Editing a nanobody against a bacterial UspA domain-containing protein

Target, a bacterial UspA domain-containing protein (possibly a single domain of it): MRILVGVDGSDPAQRAARHAFALASRLADSVTLVHVLPPPPVLSEPAVVPNMAELERHVYESGKAILDKLAGEGRAKGVQVETQILSGPAAEVLAEAARADDVEMVTVGSRGRTLVGSILLGGTSHRLVHICKKPVLIVH

Starting binder, a nanobody (VHH): EVKLVESGGGLVQPGGSLRLSCAASGSSSVFFSMGWYRQTPGKQRDLVADITIFGSTKYGDSVKGRFTISRDNTKNTVYLQMNSLKPEDTAVYYCYGENLGETPYWGQGTQVTVSS

Structure prediction before any mutation:
């Protein structure tokens, strides 16, 4: 069995990944870290964005770097870690990935709380709770 | 294991059209780039078309204006619309997928034959 973790380089996502590593170690599970790249802009025009090829490589490499850093942390703790780059709307992509029979849960970070002490879910975590058919763990 | 599965090849008359597709099966990351190469006997594979995960395209000179590449990232699938086909387009067409800094994956190829 494996635990999916949605990661975007934010502090809540890093805490979610680290929590998933601790759970996987106790359960003898593996972890799959998933970074979801946004879909391409509808009106992507080369003349508007100079050096488009360099920008695309940079965005992809930045996502890969996020995954590689966290994967290294998990592996250093003895966890079997795989990484995956996917593309599309993040919640829908994660929910679809979670359909695999060997996925037992999805872990994501939440947004922080407001100054008035309430906790607000981020857009991805909020939507994921409504559409995912597997257990969802939200880590603050 | 990741596999690339091509479809859509065949026999067509000059001036005709074909649509190739290629899907990545198995659990894999979405490829940074996907594309098509073609090969005639005794020659090296030549780039036909390439498209990045973000939609940027590149075409071989001999197919510009006649072929259109597209992809569906949610299905990890690439398509090649081939219009105004010529006998010179006869070749085995290989699907390909590549992540930056890694060895590319290749399909087994599909035959396209353009003749009267």
């Amino acid at each position: 069995m494996r635990i999916l973790v949605g990661v975007d380089g934010s502090d809540p996502a890093q805490r979610a990944a680290r929590h998933a590593f601790a759970l996987a170690s106790r359960l003898a599970d593996s972890v799959t870290l998933v970074h979801v790249l946004p879909p391409p802009p509808v009106l992507s025009e080369p003349a508007v964005v100079p050096n488009m090829a360099e920008l695309e490589r940079h965005v992809y490499e930045s996502g890969k770097a996020i995954l590689d850093k966290l994967a290294g942390e998990g592996r250093a703790k003895g966890v079997q870690v795989e990484t995956q780059i996917l593309s599309g709307p993040a919640a829908e992509v994660l929910a679809e990935a979670a359909r695999a029979d060997d996925v037992e849960m999805v872990t994501v970070g939440s947004r922080g709380r407001t100054l008035v002490g309430s906790i607000l879910l981020g857009g991805t975590s909020h939507r994921l709770v409504h559409i995912c058919k597997k257990p969802v763990l939200i880590v603050h | 294991e990741v596999k690339l599965v091509e479809s859509g090849g065949g026999l067509v008359q000059p001036g005709g059209s074909l649509r190739l597709s290629c899907a990545a099966s198995g659990s894999s990351s979405v490829f940074f780039s996907m594309g098509w190469y073609r090969q005639t006997p005794g020659k090296q594979r030549d780039l036909v078309a390439d498209i990045t995960i973000f939609g940027s395209t590149k075409y071989g000179d001999s197919v510009k204006g006649r072929f259109t590449i597209s992809r569906d990232n949610t299905k990890n699938t690439v398509y090649l619309q081939m219009n105004s086909l010529k006998p010179e387009d006869t070749a085995v067409y290989y699907c390909y997928g590549e992540n930056l800094g890694e060895t590319p994956y290749w399909g087994q190829g599909t035959q396209v034959t353009v003749s009267s």

The site comprised a target helix bearing Glu56, Arg57, Val59, Tyr60 and Glu61, a strand from Thr83 to Leu86 followed by Ser87, and a loop containing Leu37, Pro38 and Pro40. Residues were numbered sequentially along each chain, not by an antibody scheme. All structures and effects on binding were a model's predictions, and none was measured.

The first mutant carried p.Phe32Val in CDR1, where the phenylalanine lay against target Glu56, Arg57 and Tyr60. In terms of predicted binding, this was a step backward from the starting design. The model could not place the mutant with confidence, perhaps because valine was too short to cover that stretch of helix.

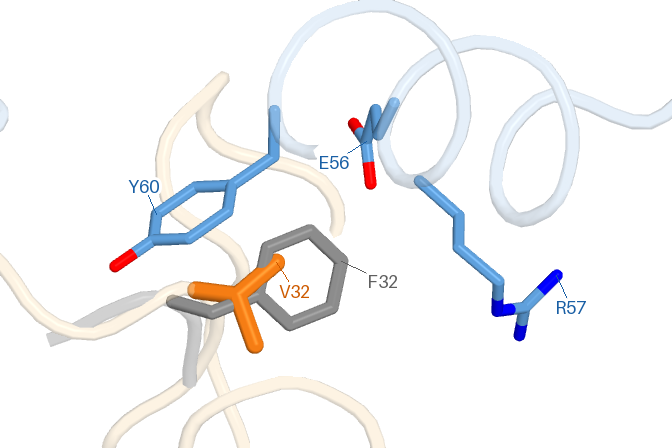
Binder p.Phe32Val, with the old side chain in gray, the new one in orange, and target Glu56, Arg57 and Tyr60 in blue. Throughout, dashed lines are the polar contacts of just the one model drawn; the text counts only contacts that most of the models share.

The edit p.Phe32Leu replaced the same helix-facing ring. It rendered the binder neither more nor less potent in the prediction and was not kept. Leucine reached target Glu56 and Tyr60 but not Arg57. Elsewhere the binder gained contacts with target Tyr60, Ile85 and Pro40 and lost some with Ser87. An aromatic ring seemed dispensable if the hydrophobic side chain was long enough.

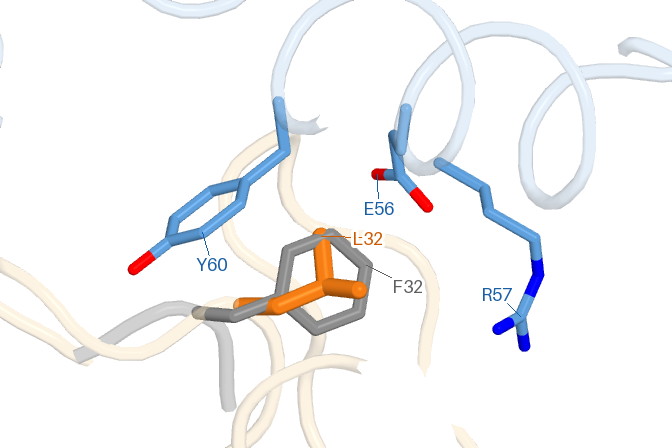
Binder p.Phe32Leu with target Glu56, Arg57 and Tyr60.

The next mutant combined p.Phe54Trp in CDR2 with p.Leu100Tyr in CDR3. Phe54 had touched target Leu37, Glu56 and Val59, and Leu100 had touched target Arg57 and Tyr60. Predicted affinity was maintained, and the starting design remained the running best. Trp54 spread over the target's Pro39 to Pro41 loop and the helix, hydrogen bonding to the Pro38 backbone, while Tyr100 met target Tyr60 and Glu61. The wider footprint brought no net benefit, though the edits may have offset each other.

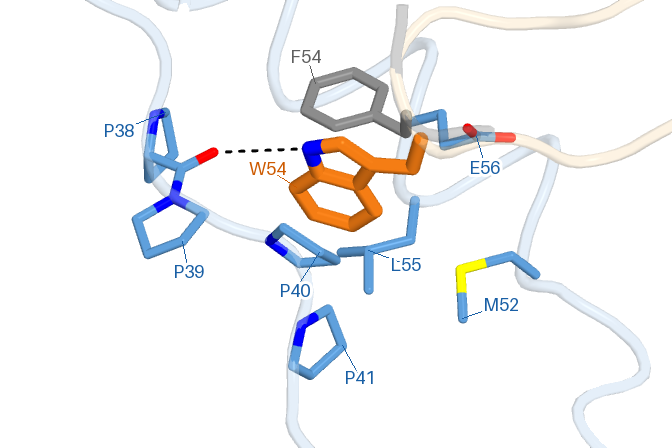
Binder p.Phe54Trp with target Pro38 to Pro41, Met52, Leu55 and Glu56.

The edit p.Leu100Lys put a positive charge where leucine had rested on target Arg57 and Tyr60. The model expected binding to fall. Lysine lost Tyr60 and stayed close to Arg57, so repulsion between like charges was a likely cause.

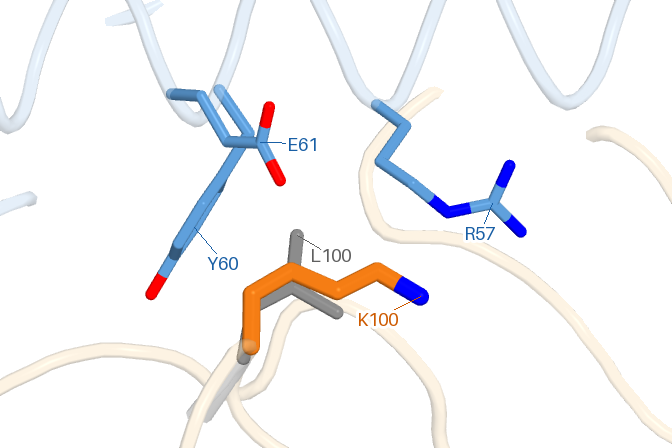
Binder p.Leu100Lys with target Arg57, Tyr60 and Glu61.

In CDR3, p.Asn99Phe removed an amide that hydrogen bonded to target Tyr60. Compared with the running best, it produced tighter predicted binding and was carried forward. Phe99 only grazed Tyr60, but that target residue gained a hydrogen bond from the binder's Val30 backbone and a contact with binder Ile53. The benefit may have come indirectly, from how the loops settled around the tyrosine.

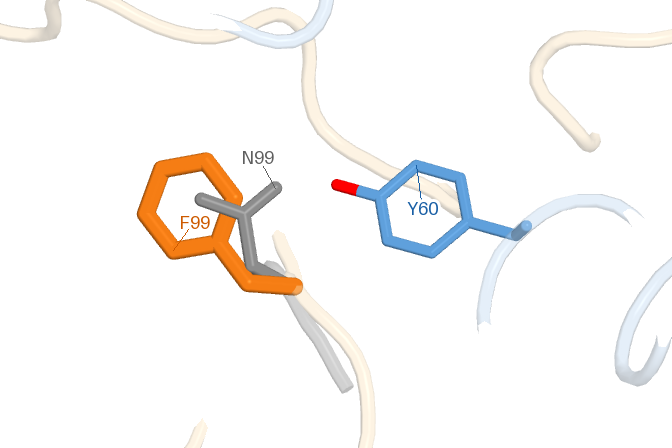
Binder p.Asn99Phe with target Tyr60.

In CDR2, p.Ile53Thr shortened a side chain that by then touched target Leu37, Tyr60 and Ser87. In terms of modelled binding it was an improvement, and the mutant became the running best. Threonine kept only the Leu37 contact, while binder Val30 gained packing on target Ile85 and binder Phe54 lost target Pro38. A smaller branched residue may have fitted more easily between the target's loop, helix and strand.

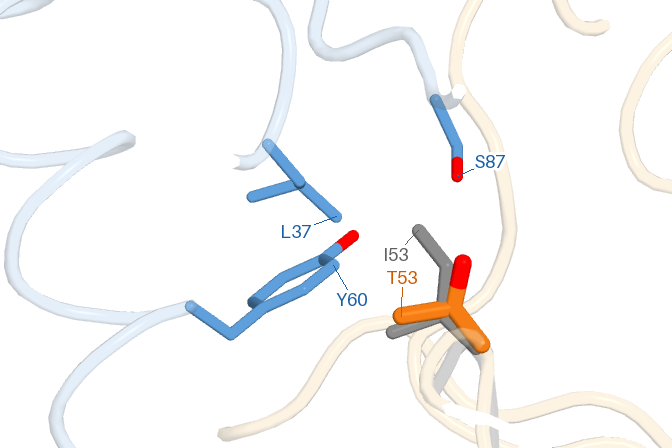
Binder p.Ile53Thr with target Leu37, Tyr60 and Ser87.

The edit p.Glu98Gln neutralized a CDR3 residue that had no consistent contact with the target. It rendered the binder far less potent in the model, and no reliable pose emerged. Direct contacts did not explain this. The negative charge may have attracted target Arg57 from a distance or helped to shape CDR3.

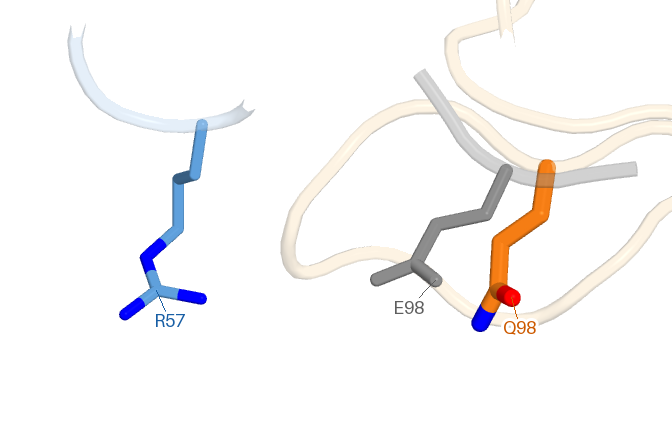
Binder p.Glu98Gln with target Arg57.

In CDR1, p.Ser28Tyr enlarged a residue that sat against target Gln84. The mutant's computed affinity was about unchanged, and serine stayed. Tyrosine touched the same glutamine, and the binder's Phe99 backbone gained a hydrogen bond to target Tyr60. The ring found no new partner, which suggested room for bulk but little use for it.

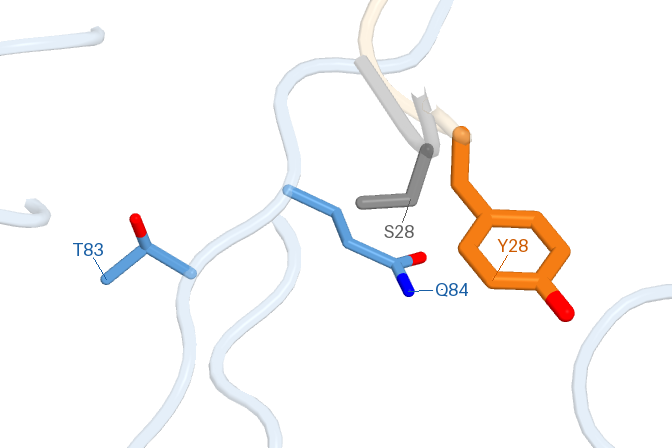
Binder p.Ser28Tyr with target Thr83 and Gln84.

Another mutant paired p.Ser28Thr with the reversion p.Phe99Asn, changing the serine beside target Gln84 and the ring that brushed target Tyr60. For this pair, the model expected binding to fall. Thr28 made only glancing contact with target Gln84 and Leu86, and Asn99 recovered its hydrogen bond to Tyr60. The earlier result at position 99 made the reversion the likelier cause, although a cost from Thr28 could not be excluded.

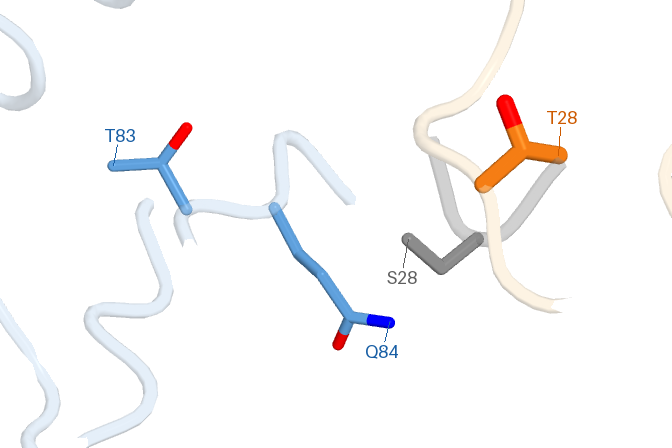
Binder p.Ser28Thr with target Thr83 and Gln84.

In CDR2, p.Ser56Glu replaced a binder hydroxyl that hydrogen bonded to the target's Glu56. Against the running best, it produced far looser predicted binding. The model settled on no dependable pose, probably because a hydrogen bond donor had given way to a carboxylate facing another carboxylate.

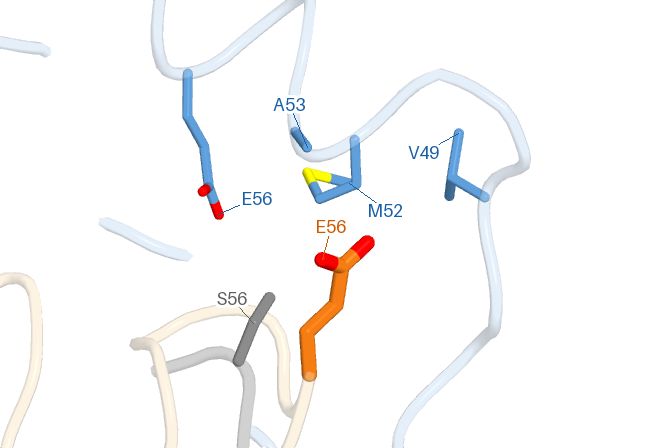
Binder p.Ser56Glu with target Val49, Met52, Ala53 and Glu56.

The edit p.Phe32Trp enlarged the ring lying on target Glu56, Arg57 and Tyr60. In terms of predicted binding, it was a large step backward. Tryptophan touched the same residues, and the only contact lost was the packing of binder Thr52 on target Glu56. That hardly accounted for so large a drop, though the indole may have crowded the fit against the helix.

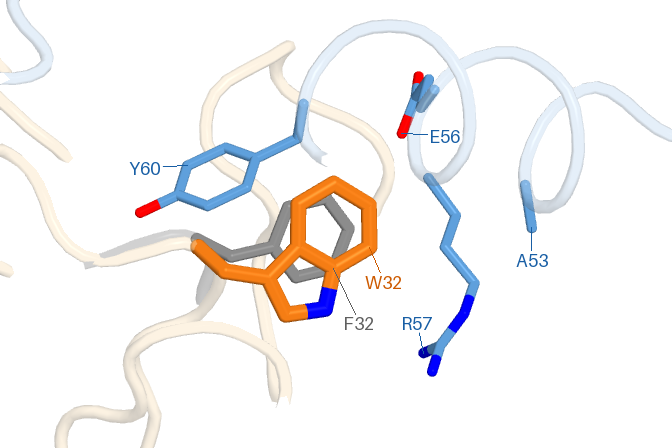
Binder p.Phe32Trp with target Ala53, Glu56, Arg57 and Tyr60.

Next door, p.Phe31Arg changed a CDR1 residue that only skimmed target Tyr60. It was predicted to render the binder far less potent. The complex could not be modelled confidently, and so light a contact offered little explanation. Phe31 may have supported the binder's own loops in a way that a flexible, charged arginine could not.

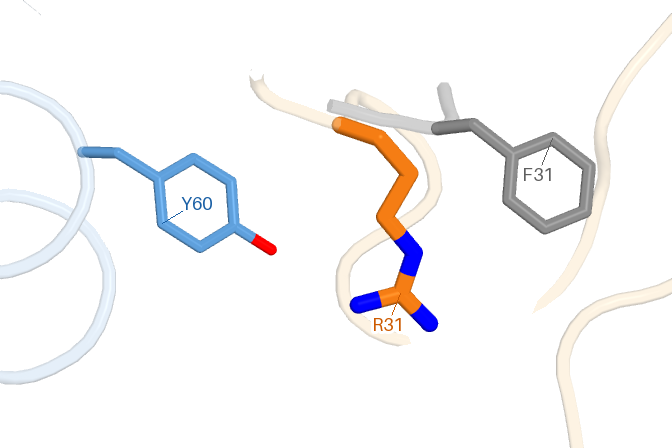
Binder p.Phe31Arg with target Tyr60.

The edit p.Ser56Tyr put a large phenol in place of the serine that hydrogen bonded to target Glu56. The mutant's predicted affinity decreased. Tyrosine lay against target Met52 and Glu56 without that bond. The backbone at binder positions 53 and 54 gained hydrogen bonds to target Glu56, but binder Ser28 lost target Gln84 and binder Phe54 lost target Leu37. The bulk may have shifted the binder out of a better fit.

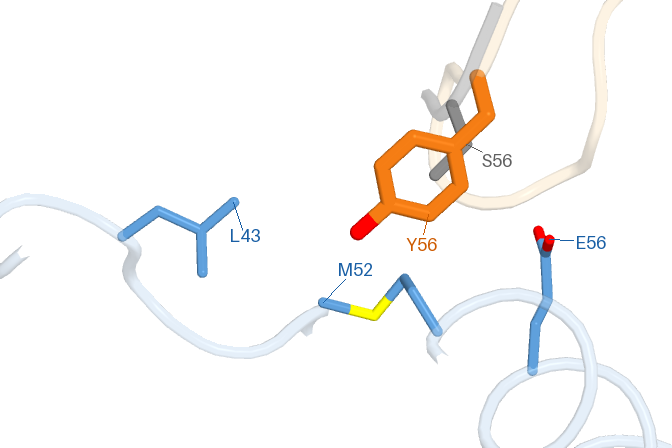
Binder p.Ser56Tyr with target Leu43, Met52 and Glu56.

The next mutant joined p.Thr53Val with p.Leu100Asn. Thr53 had touched target Leu37, and Leu100 had lain across target Arg57, Tyr60 and Glu61. The model expected binding to rise, and both edits entered the running best. Val53 kept the Leu37 contact, Asn100 touched only Tyr60, and binder Glu98 formed a salt bridge with target Arg57. Valine, similar in size to threonine but nonpolar, may have suited Leu37, and removing Leu100 may have freed Arg57 to pair with Glu98. Neither edit was tried alone, so neither could take the credit.

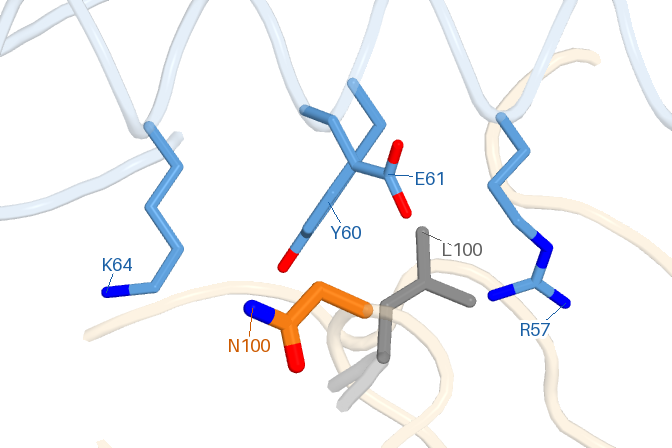
Binder p.Leu100Asn with target Arg57, Tyr60, Glu61 and Lys64.

In CDR2, p.Thr52Leu came together with p.Phe54Lys. Thr52 had hydrogen bonded to target Glu56, and Phe54 had nestled among target Leu37, Pro40, Glu56 and Val59. Compared with the running best, the pair produced much looser computed binding, with no trustworthy pose. Leucine could not supply the side-chain hydrogen bond, and lysine brought a charge to a largely nonpolar patch, so either or both may have been responsible.

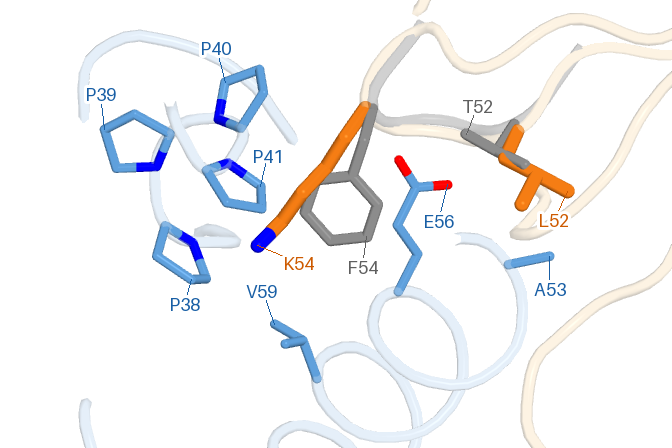
Binder p.Thr52Leu and p.Phe54Lys, laid onto the earlier design's pose, with target Pro38 to Pro41, Ala53, Glu56 and Val59.

The overall best was the mutant with Val53 and Asn100, which differed from the start by p.Ile53Val, p.Asn99Phe and p.Leu100Asn. It was predicted to bind far better than the starting design, and its interface was modelled with confidence.

Final binder: EVKLVESGGGLVQPGGSLRLSCAASGSSSVFFSMGWYRQTPGKQRDLVADITVFGSTKYGDSVKGRFTISRDNTKNTVYLQMNSLKPEDTAVYYCYGEFNGETPYWGQGTQVTVSS

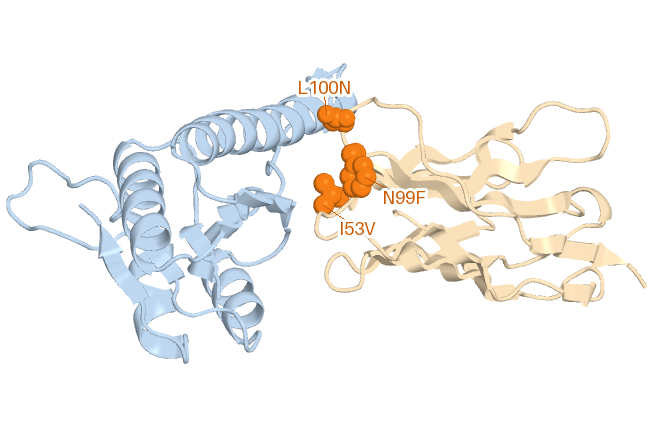
The whole final complex, with the target in pale blue, the binder in pale orange, and side chains that differ from the start as orange spheres.

Taken together, the predictions favored a binder that held the target's strand, helix and loop at once. Along the strand, binder Ser29 and Val30 hydrogen bonded to the target's Ile85 backbone, and framework Asn73 to target Ser87, though none of these was varied. Against the helix, binder position 32 did best with phenylalanine or leucine. Target Glu56 was best served by the small hydroxyl side chains of binder Thr52 and Ser56. The nonpolar patch around target Leu37 suited a compact branched residue at binder position 53 and an aromatic one at 54. In CDR3, the favored arrangement was an acid at 98 opposite target Arg57, with Phe99 and an uncharged Asn100 near target Tyr60.

The predictions disfavored like charges facing target Glu56 or Arg57, valine or tryptophan at binder position 32, bulk at binder position 56, and the pairing of Leu52 with Lys54. They also argued for keeping binder Phe31 and Glu98, whose replacement was costly even when they showed little direct contact with the target.